# Side-chain substitutions in a minibinder against NAD(P)H-quinone oxidoreductase subunit N

A tyrosine on one strand of the target meets two binder phenylalanines, one from a strand and one from a helix. The target is subunit N of NAD(P)H-quinone oxidoreductase from Picosynechococcus sp., and the starting design is an 84-residue minibinder. All structures and binding effects are computed, and none has been tested experimentally.

Target sequence: MALLTTGKSFIRTVEKSGAVAVYAPLEGGFEGRYVRRLRCSGYSVVNLTARGLGDVAAYLTQYHGIRPPHLGKKDIAGSGAAVGLRYYVPGIASYQLENLPQKSKGIILWIIEGFVLSRQEQEYLVSLTQDNPQIKVVVEMGGDRQFSFKPLADLLV

Starting binder sequence: GIYRIRVKAYDKRFFDDPDPQPPLFETDFVLNVDSEEEALEFIRDVAEELREKFRGFAFIFELTLLDENGEPVGPTIEVDPDDN

Folding the sequences together gives this model.
Amino acid sequence: MALLTTGKSFIRTVEKSGAVAVYAPLEGGFEGRYVRRLRCSGYSVVNLTARGLGDVAAYLTQYHGIRPPHLGKKDIAGSGAAVGLRYYVPGIASYQLENLPQKSKGIILWIIEGFVLSRQEQEYLVSLTQDNPQIKVVVEMGGDRQFSFKPLADLLV
Amino acid sequence: GIYRIRVKAYDKRFFDDPDPQPPLFETDFVLNVDSEEEALEFIRDVAEELREKFRGFAFIFELTLLDENGEPVGPTIEVDPDDN
């Protein structure tokens, strides 16, 4: 039985490169092992599905206005009814940076179904980790017989 | 009354994961409405829009009645808008 890559090598690559692509068996369980090792190393891990993110750059870094149907007679924040009244939610990365626990080494965005990400979105993720050293990214790019990983930037050459 | 509504967003695929998942984001809103029922209607309306905009997310809300100084008057209630 061949042993998979050690967790120390994986952790070092995440810390050194900031953004890592992984390939893992589809039977499951491998990502849970490495997520737990990242947590034990001092990271908070946030799990995401690439398909659910829509435009990755917008959803990770921008504040989003939402416009629920106005309830008519309701007085919200002392203002009268207004067409276009908005309520704002933060982008995921922006929220995580603003709320990073004081003793944490950083935040890992663990993104599954990474095969749906465009080259531009992958480039964005690399830049995100370079501009924000406390954010690391791990992207599951697809299945393989064994767990393997490389810096995400290596796919962009 | 004045209510604080906190929304917590989670990735839907990982919402029931046995490992604890932190929210993707949290934020809050402060409303002056006539009753708790009207605050719950606002929650339902916000949840509908959030589900449409963020189709891969699940949302949990917290509802807290506030006094004139912005301090809680009683317990914070967790509201799952998908439960009836």
């Amino acid at each position: 039985m061949a042993l998979l890559t050690t967790g120390k090598s994986f952790i070092r690559t995440v810390e050194k490169s900031g953004a890592v692509a992984v390939y893992a068996p589809l039977e499951g369980g491998f990502e849970g092992r490495y997520v737990r090792r990242l947590r034990c190393s001092g990271y908070s891990v946030v799990n995401l599905t690439a398909r659910g993110l829509g435009d990755v750059a917008a959803y990770l870094t921008q504040y989003h206005g939402i416009r629920p149907p106005h309830l008519g007679k309701k007085d919200i924040a002392g203002s009268g009814a207004a067409v276009g009244l908005r309520y704002y939610v933060p982008g995921i990365a922006s929220y995580q940076l603003e709320n990073l626990p004081q003793k944490s080494k950083g935040i890992i965005l663990w993104i599954i179904e990474g095969f749906v990400l465009s080259r531009q979105e992958q480039e964005y993720l690399v830049s995100l980790t370079q501009d924000n050293p406390q954010i690391k990214v791990v992207v599951e790019m697809g299945g393989d017989r064994q767990f393997s990983f490389k810096p995400l930037a290596d796919l962009l050459v | 009354g004045i209510y604080r509504i906190r929304v917590k967003a989670y990735d839907k695929r990982f919402f029931d994961d046995p490992d604890p998942q932190p929210p993707l984001f949290e934020t809050d809103f402060v409303l002056n409405v006539d009753s708790e029922e009207e605050a719950l209607e606002f929650i339902r309306d916000v949840a509908e829009e959030l589900r449409e905009k963020f189709r891969g997310f699940a949302f949990i809300f917290e509802l807290t009645l506030l006094d004139e100084n912005g301090e809680p008057v009683g317990p914070t209630i967790e509201v799952d808008p998908d439960d009836n």

Each variant is made from the running best, initially the starting design, and compared with it.

## 1. V46M and E49L

On the binder helix, V46M replaces a valine touching target Pro68, and E49L replaces a glutamate that contacts target Ile66 and hydrogen-bonds to the Arg67 backbone. Predicted binding is essentially unchanged, and neither substitution is kept. Both new side chains reach target Pro69, and the methionine also meets Ile66, so nonpolar contact may offset the lost hydrogen bond.

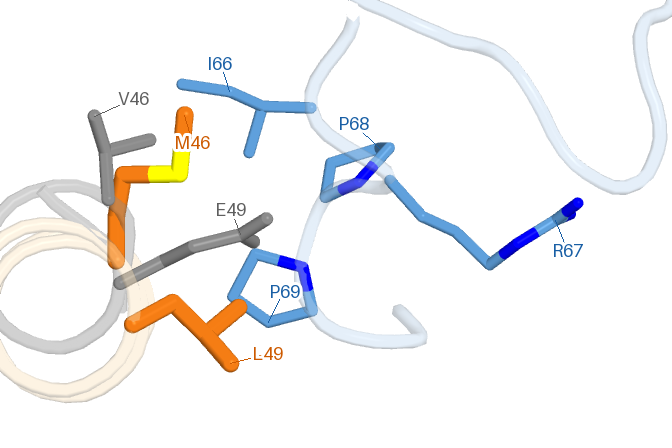
V46M and E49L, with old side chains gray, new ones orange, and target Ile66, Arg67, Pro68 and Pro69 blue. These views use one predicted model apiece and draw its polar contacts as dashes; some don't hold up in repeat predictions, and the text doesn't count them.

## 2. T27V

T27V alters a threonine on the binder's second strand that rests against target Val89 and Pro90. The substitution is predicted to strengthen binding, and this variant becomes the running best. Valine only grazes target Tyr88, Val89 and Pro90, so the benefit may come from removing a hydroxyl beside a nonpolar surface, or from valine's preference for strands.

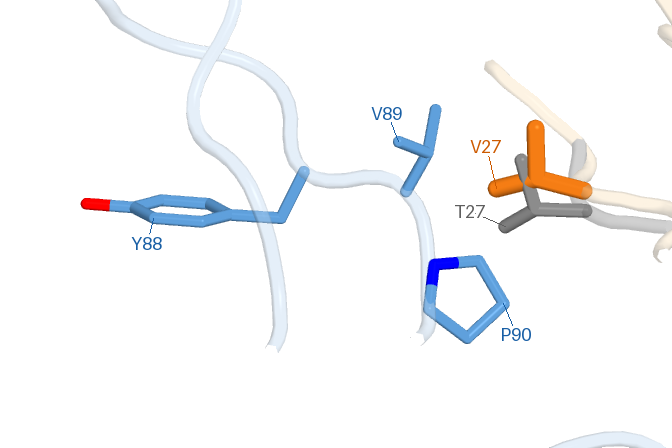
T27V beside target Tyr88, Val89 and Pro90.

## 3. E49I

E49I replaces the helix glutamate that touches target Ile66 and bonds to the Arg67 backbone. The computed effect is neutral, leaving the running best in place. Isoleucine lies against target Ile66, Pro68 and Pro69, again suggesting that hydrophobic packing can stand in for the polar contact.

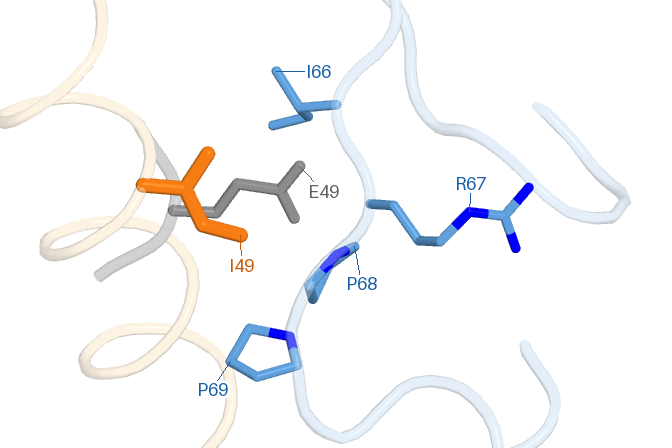
E49I with target Ile66, Arg67, Pro68 and Pro69.

## 4. F42M

F42M exchanges a ring on the binder helix, in contact with target Tyr87, for a flexible side chain. Binding is predicted to stay about the same, and the variant is set aside. Methionine meets target His70, Leu71 and Lys74 instead, which may compensate for the ring.

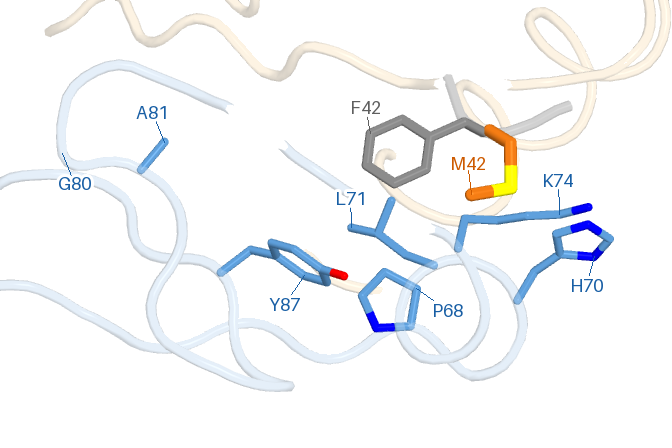
F42M among target His70, Leu71, Lys74 and Tyr87.

## 5. V30L and F42I

V30L changes a second-strand valine with no steady target contact, while F42I replaces the helix ring touching target Tyr87. The pair is computed to be unfavorable and is dropped. The binder shifts, with its leucine reaching target Ala77 and its isoleucine target His70 and Leu71. Beta-branched isoleucine may suit the helix less well than phenylalanine or methionine, although neither substitution is tested alone.

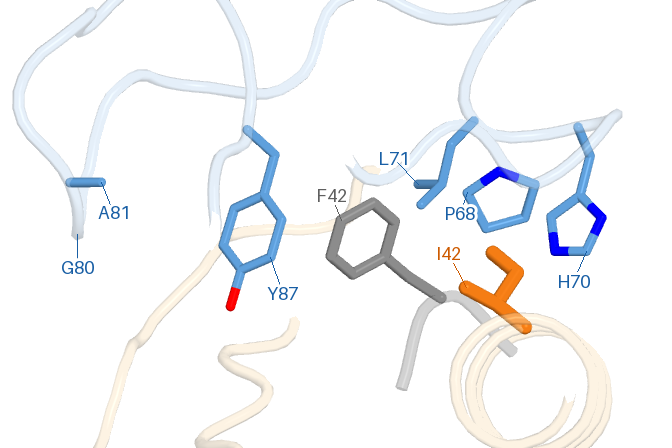
F42I near target Pro68, His70, Leu71 and Tyr87.

## 6. E26K and L31V

On the binder's second strand, E26K reverses a charge beside target Tyr95, and L31V shortens a leucine that brushes target Tyr87. Little change in binding is predicted, so the running best stands. Lysine keeps the Tyr95 contact and valine settles against Tyr87, suggesting that the former contact depends little on charge.

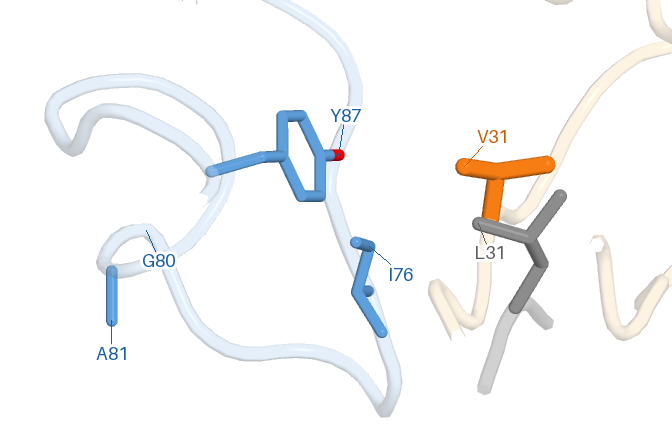
L31V with target Ile76, Gly80, Ala81 and Tyr87.

## 7. E41R and F57S

E41R replaces a helix glutamate lacking a steady target partner, and F57S removes a loop ring that touches target Ile92. Together they are predicted to strengthen binding, and both enter the running best. Arginine makes only glancing contact with target His70, as does serine with target Gly52. Elsewhere, the backbone of binder Val30 gains a hydrogen bond to target Tyr87. Better seating of that strand may explain the gain, which cannot be assigned to either substitution.

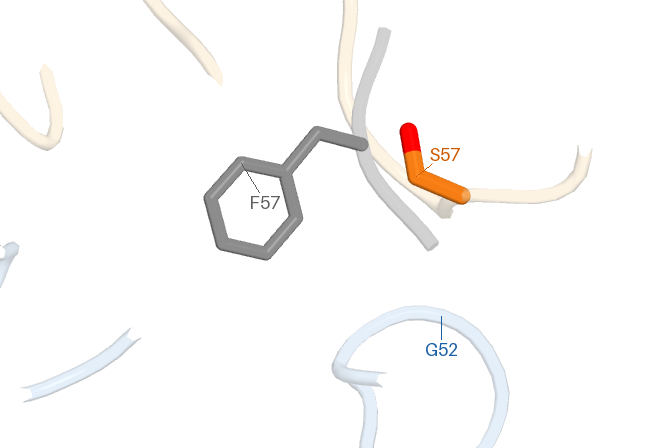
F57S near target Gly52, with the old binder laid onto the new pose.

## 8. F29S and D45F

F29S removes a second-strand ring spanning target Tyr87, Tyr88 and Val89, while D45F replaces a helix aspartate beside target Pro68 and His70. This variant is predicted to weaken binding greatly and is discarded. Serine retains only the Tyr87 contact, and the new phenylalanine meets target Pro68, Pro69 and Leu71. Lost aromatic packing on the strand is a plausible cause, though added bulk on the helix may contribute.

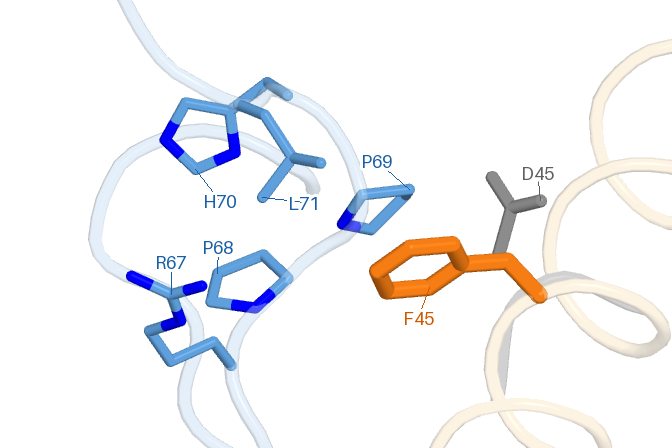
D45F alongside target Arg67 through Leu71.

## 9. K53R and F59M

K53R changes a helix lysine touching target Ile66, and F59M changes a third-strand phenylalanine touching target Tyr59 and Ile92. The combination is computed to be favorable and becomes the running best. Arginine skims target Gly65 and Ile66, while methionine keeps only target Tyr59. These sparser contacts do not explain the improvement.

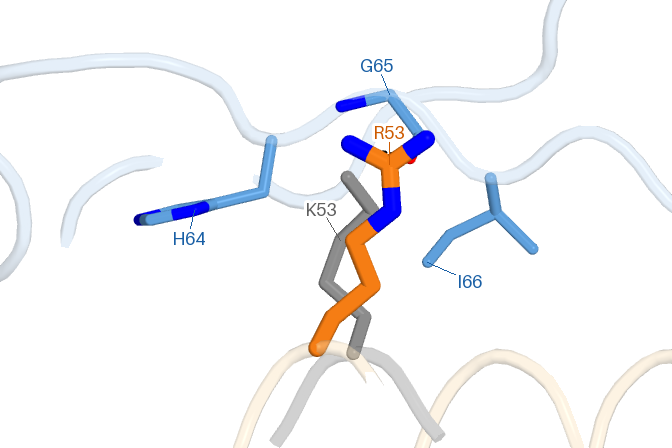
K53R beside target His64, Gly65 and Ile66.

## 10. V30M and A58I

V30M alters the strand residue whose backbone bonds to target Tyr87. A58I replaces a loop alanine that touches target Thr49 and shares a backbone hydrogen bond with target Gly52. Predicted binding holds roughly level, and neither is retained. Methionine preserves the Tyr87 bond, but isoleucine has no steady partner, and the salt bridge from binder Arg13 to target Glu113 disappears. New packing, including binder Val27 against target Val89, may balance these losses.

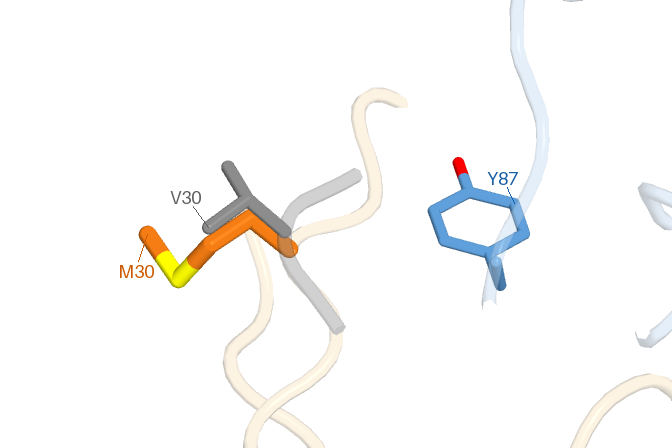
V30M next to target Tyr87.

## 11. D11L and P23Y

D11L replaces a first-strand aspartate that touches target Leu48 and hydrogen-bonds to both the backbone and side chain of target Thr49. P23Y replaces a loop proline grazing target Gln96. The pair is computed to be strongly unfavorable and is not kept. Leucine contacts target Leu48 and Thr49, and tyrosine meets target Tyr95. Leucine's side chain cannot accept hydrogen bonds, which may loosen the adjoining binder loop, where Arg13 and Phe14 lose contacts. P23Y could share responsibility.

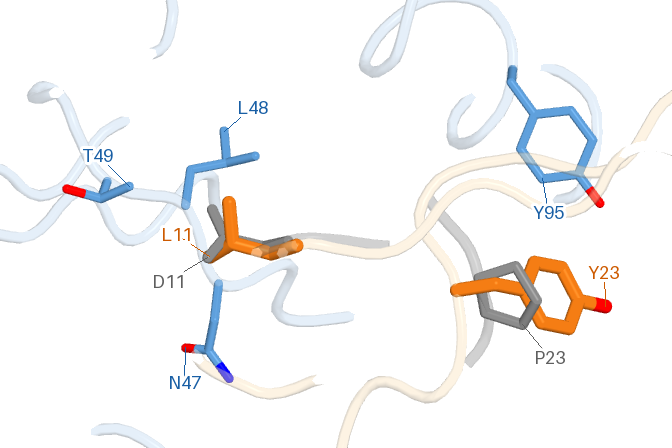
D11L and P23Y with target Asn47, Leu48, Thr49 and Tyr95.

## 12. Q21T and F54E

Q21T shortens a loop glutamine bonded to the backbone of target Asn47, and F54E replaces a helix ring lying against target Tyr59, His64 and Val89. The substitutions are predicted to weaken binding sharply, and both are dropped. The binder cannot be placed reliably, so its new contacts are unknown. Putting a carboxylate in a largely nonpolar patch is probably costly, but that effect is not separated from Q21T.

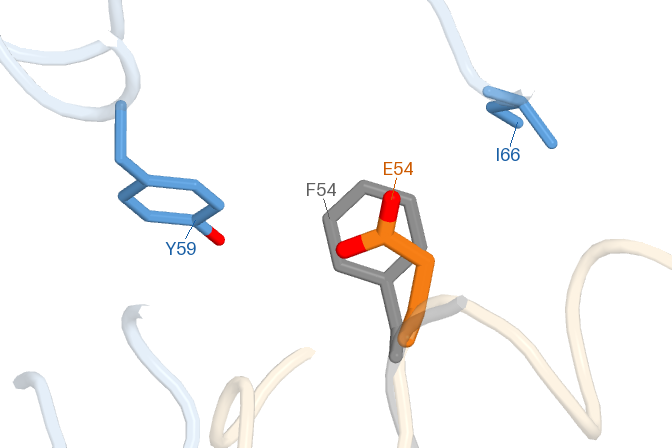
F54E near target Tyr59 and Ile66, with the old binder laid onto the new pose.

## 13. L24G

L24G removes a second-strand side chain nestled against target Leu48 and Ile92, at a position whose backbone bonds to target Gln96. This single substitution is computed to be highly unfavorable, and the running best keeps leucine. No dependable binding arrangement emerges. Glycine probably both sacrifices hydrophobic packing and makes the strand more flexible.

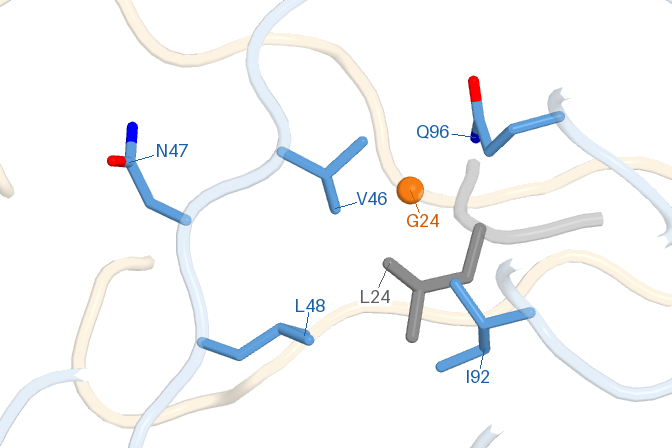
L24G with target Val46, Asn47, Leu48, Ile92 and Gln96.

## 14. F29I

F29I replaces the second-strand ring now resting against target Tyr87 and Tyr88. It is predicted to weaken binding and is not adopted. Isoleucine touches target Ile66 and Tyr87 but misses Tyr88, as serine does, suggesting that a broad aromatic ring better spans the two tyrosines.

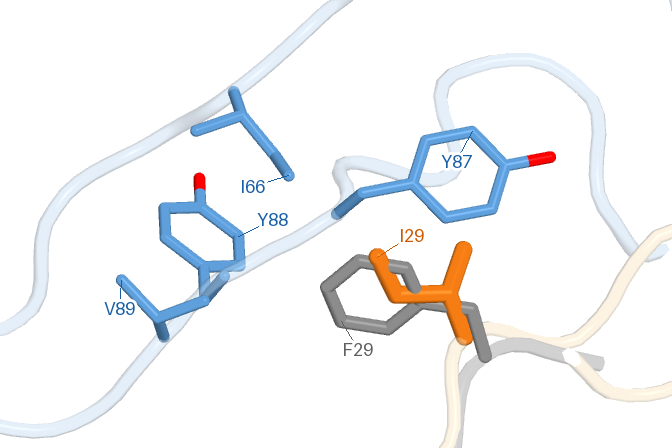
F29I among target Ile66, Tyr87, Tyr88 and Val89.

## The overall best design and the target's preferences

The overall best is variant 9, carrying T27V, E41R, K53R, F57S and F59M. It is predicted to bind much more strongly than the starting design, with moderate confidence in the modeled interface.

Final binder sequence: GIYRIRVKAYDKRFFDDPDPQPPLFEVDFVLNVDSEEEALRFIRDVAEELRERFRGSAMIFELTLLDENGEPVGPTIEVDPDDN

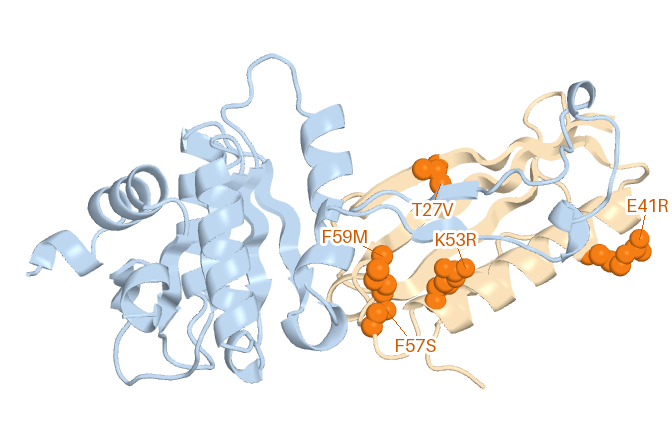
The final complex, with the target pale blue, the binder pale orange, and side chains that differ from the start as orange spheres.

The predictions favor a hydrophobic binding face. The clearest preferences are binder Leu24 against target Leu48 and Ile92, and an aromatic binder Phe29 against target Tyr87 and Tyr88. Valine is preferred to threonine at binder position 27. Paired substitutions also support a ring at binder position 54, beside target Tyr59, His64 and Val89, and a hydrogen-bond acceptor at binder position 11, facing target Thr49. Binder Phe14, Phe25 and Leu50 add nonpolar contacts but are never varied.

Binder Arg41 with Ser57, and Arg53 with Met59, are favored as pairs. On the binder helix, position 49 tolerates glutamate or an aliphatic side chain, and position 42 tolerates phenylalanine or methionine. The predictions argue against stripping the side chain from binder position 24 or the ring from 29 and, less certainly, against a charge at 54 or a nonpolar residue at 11.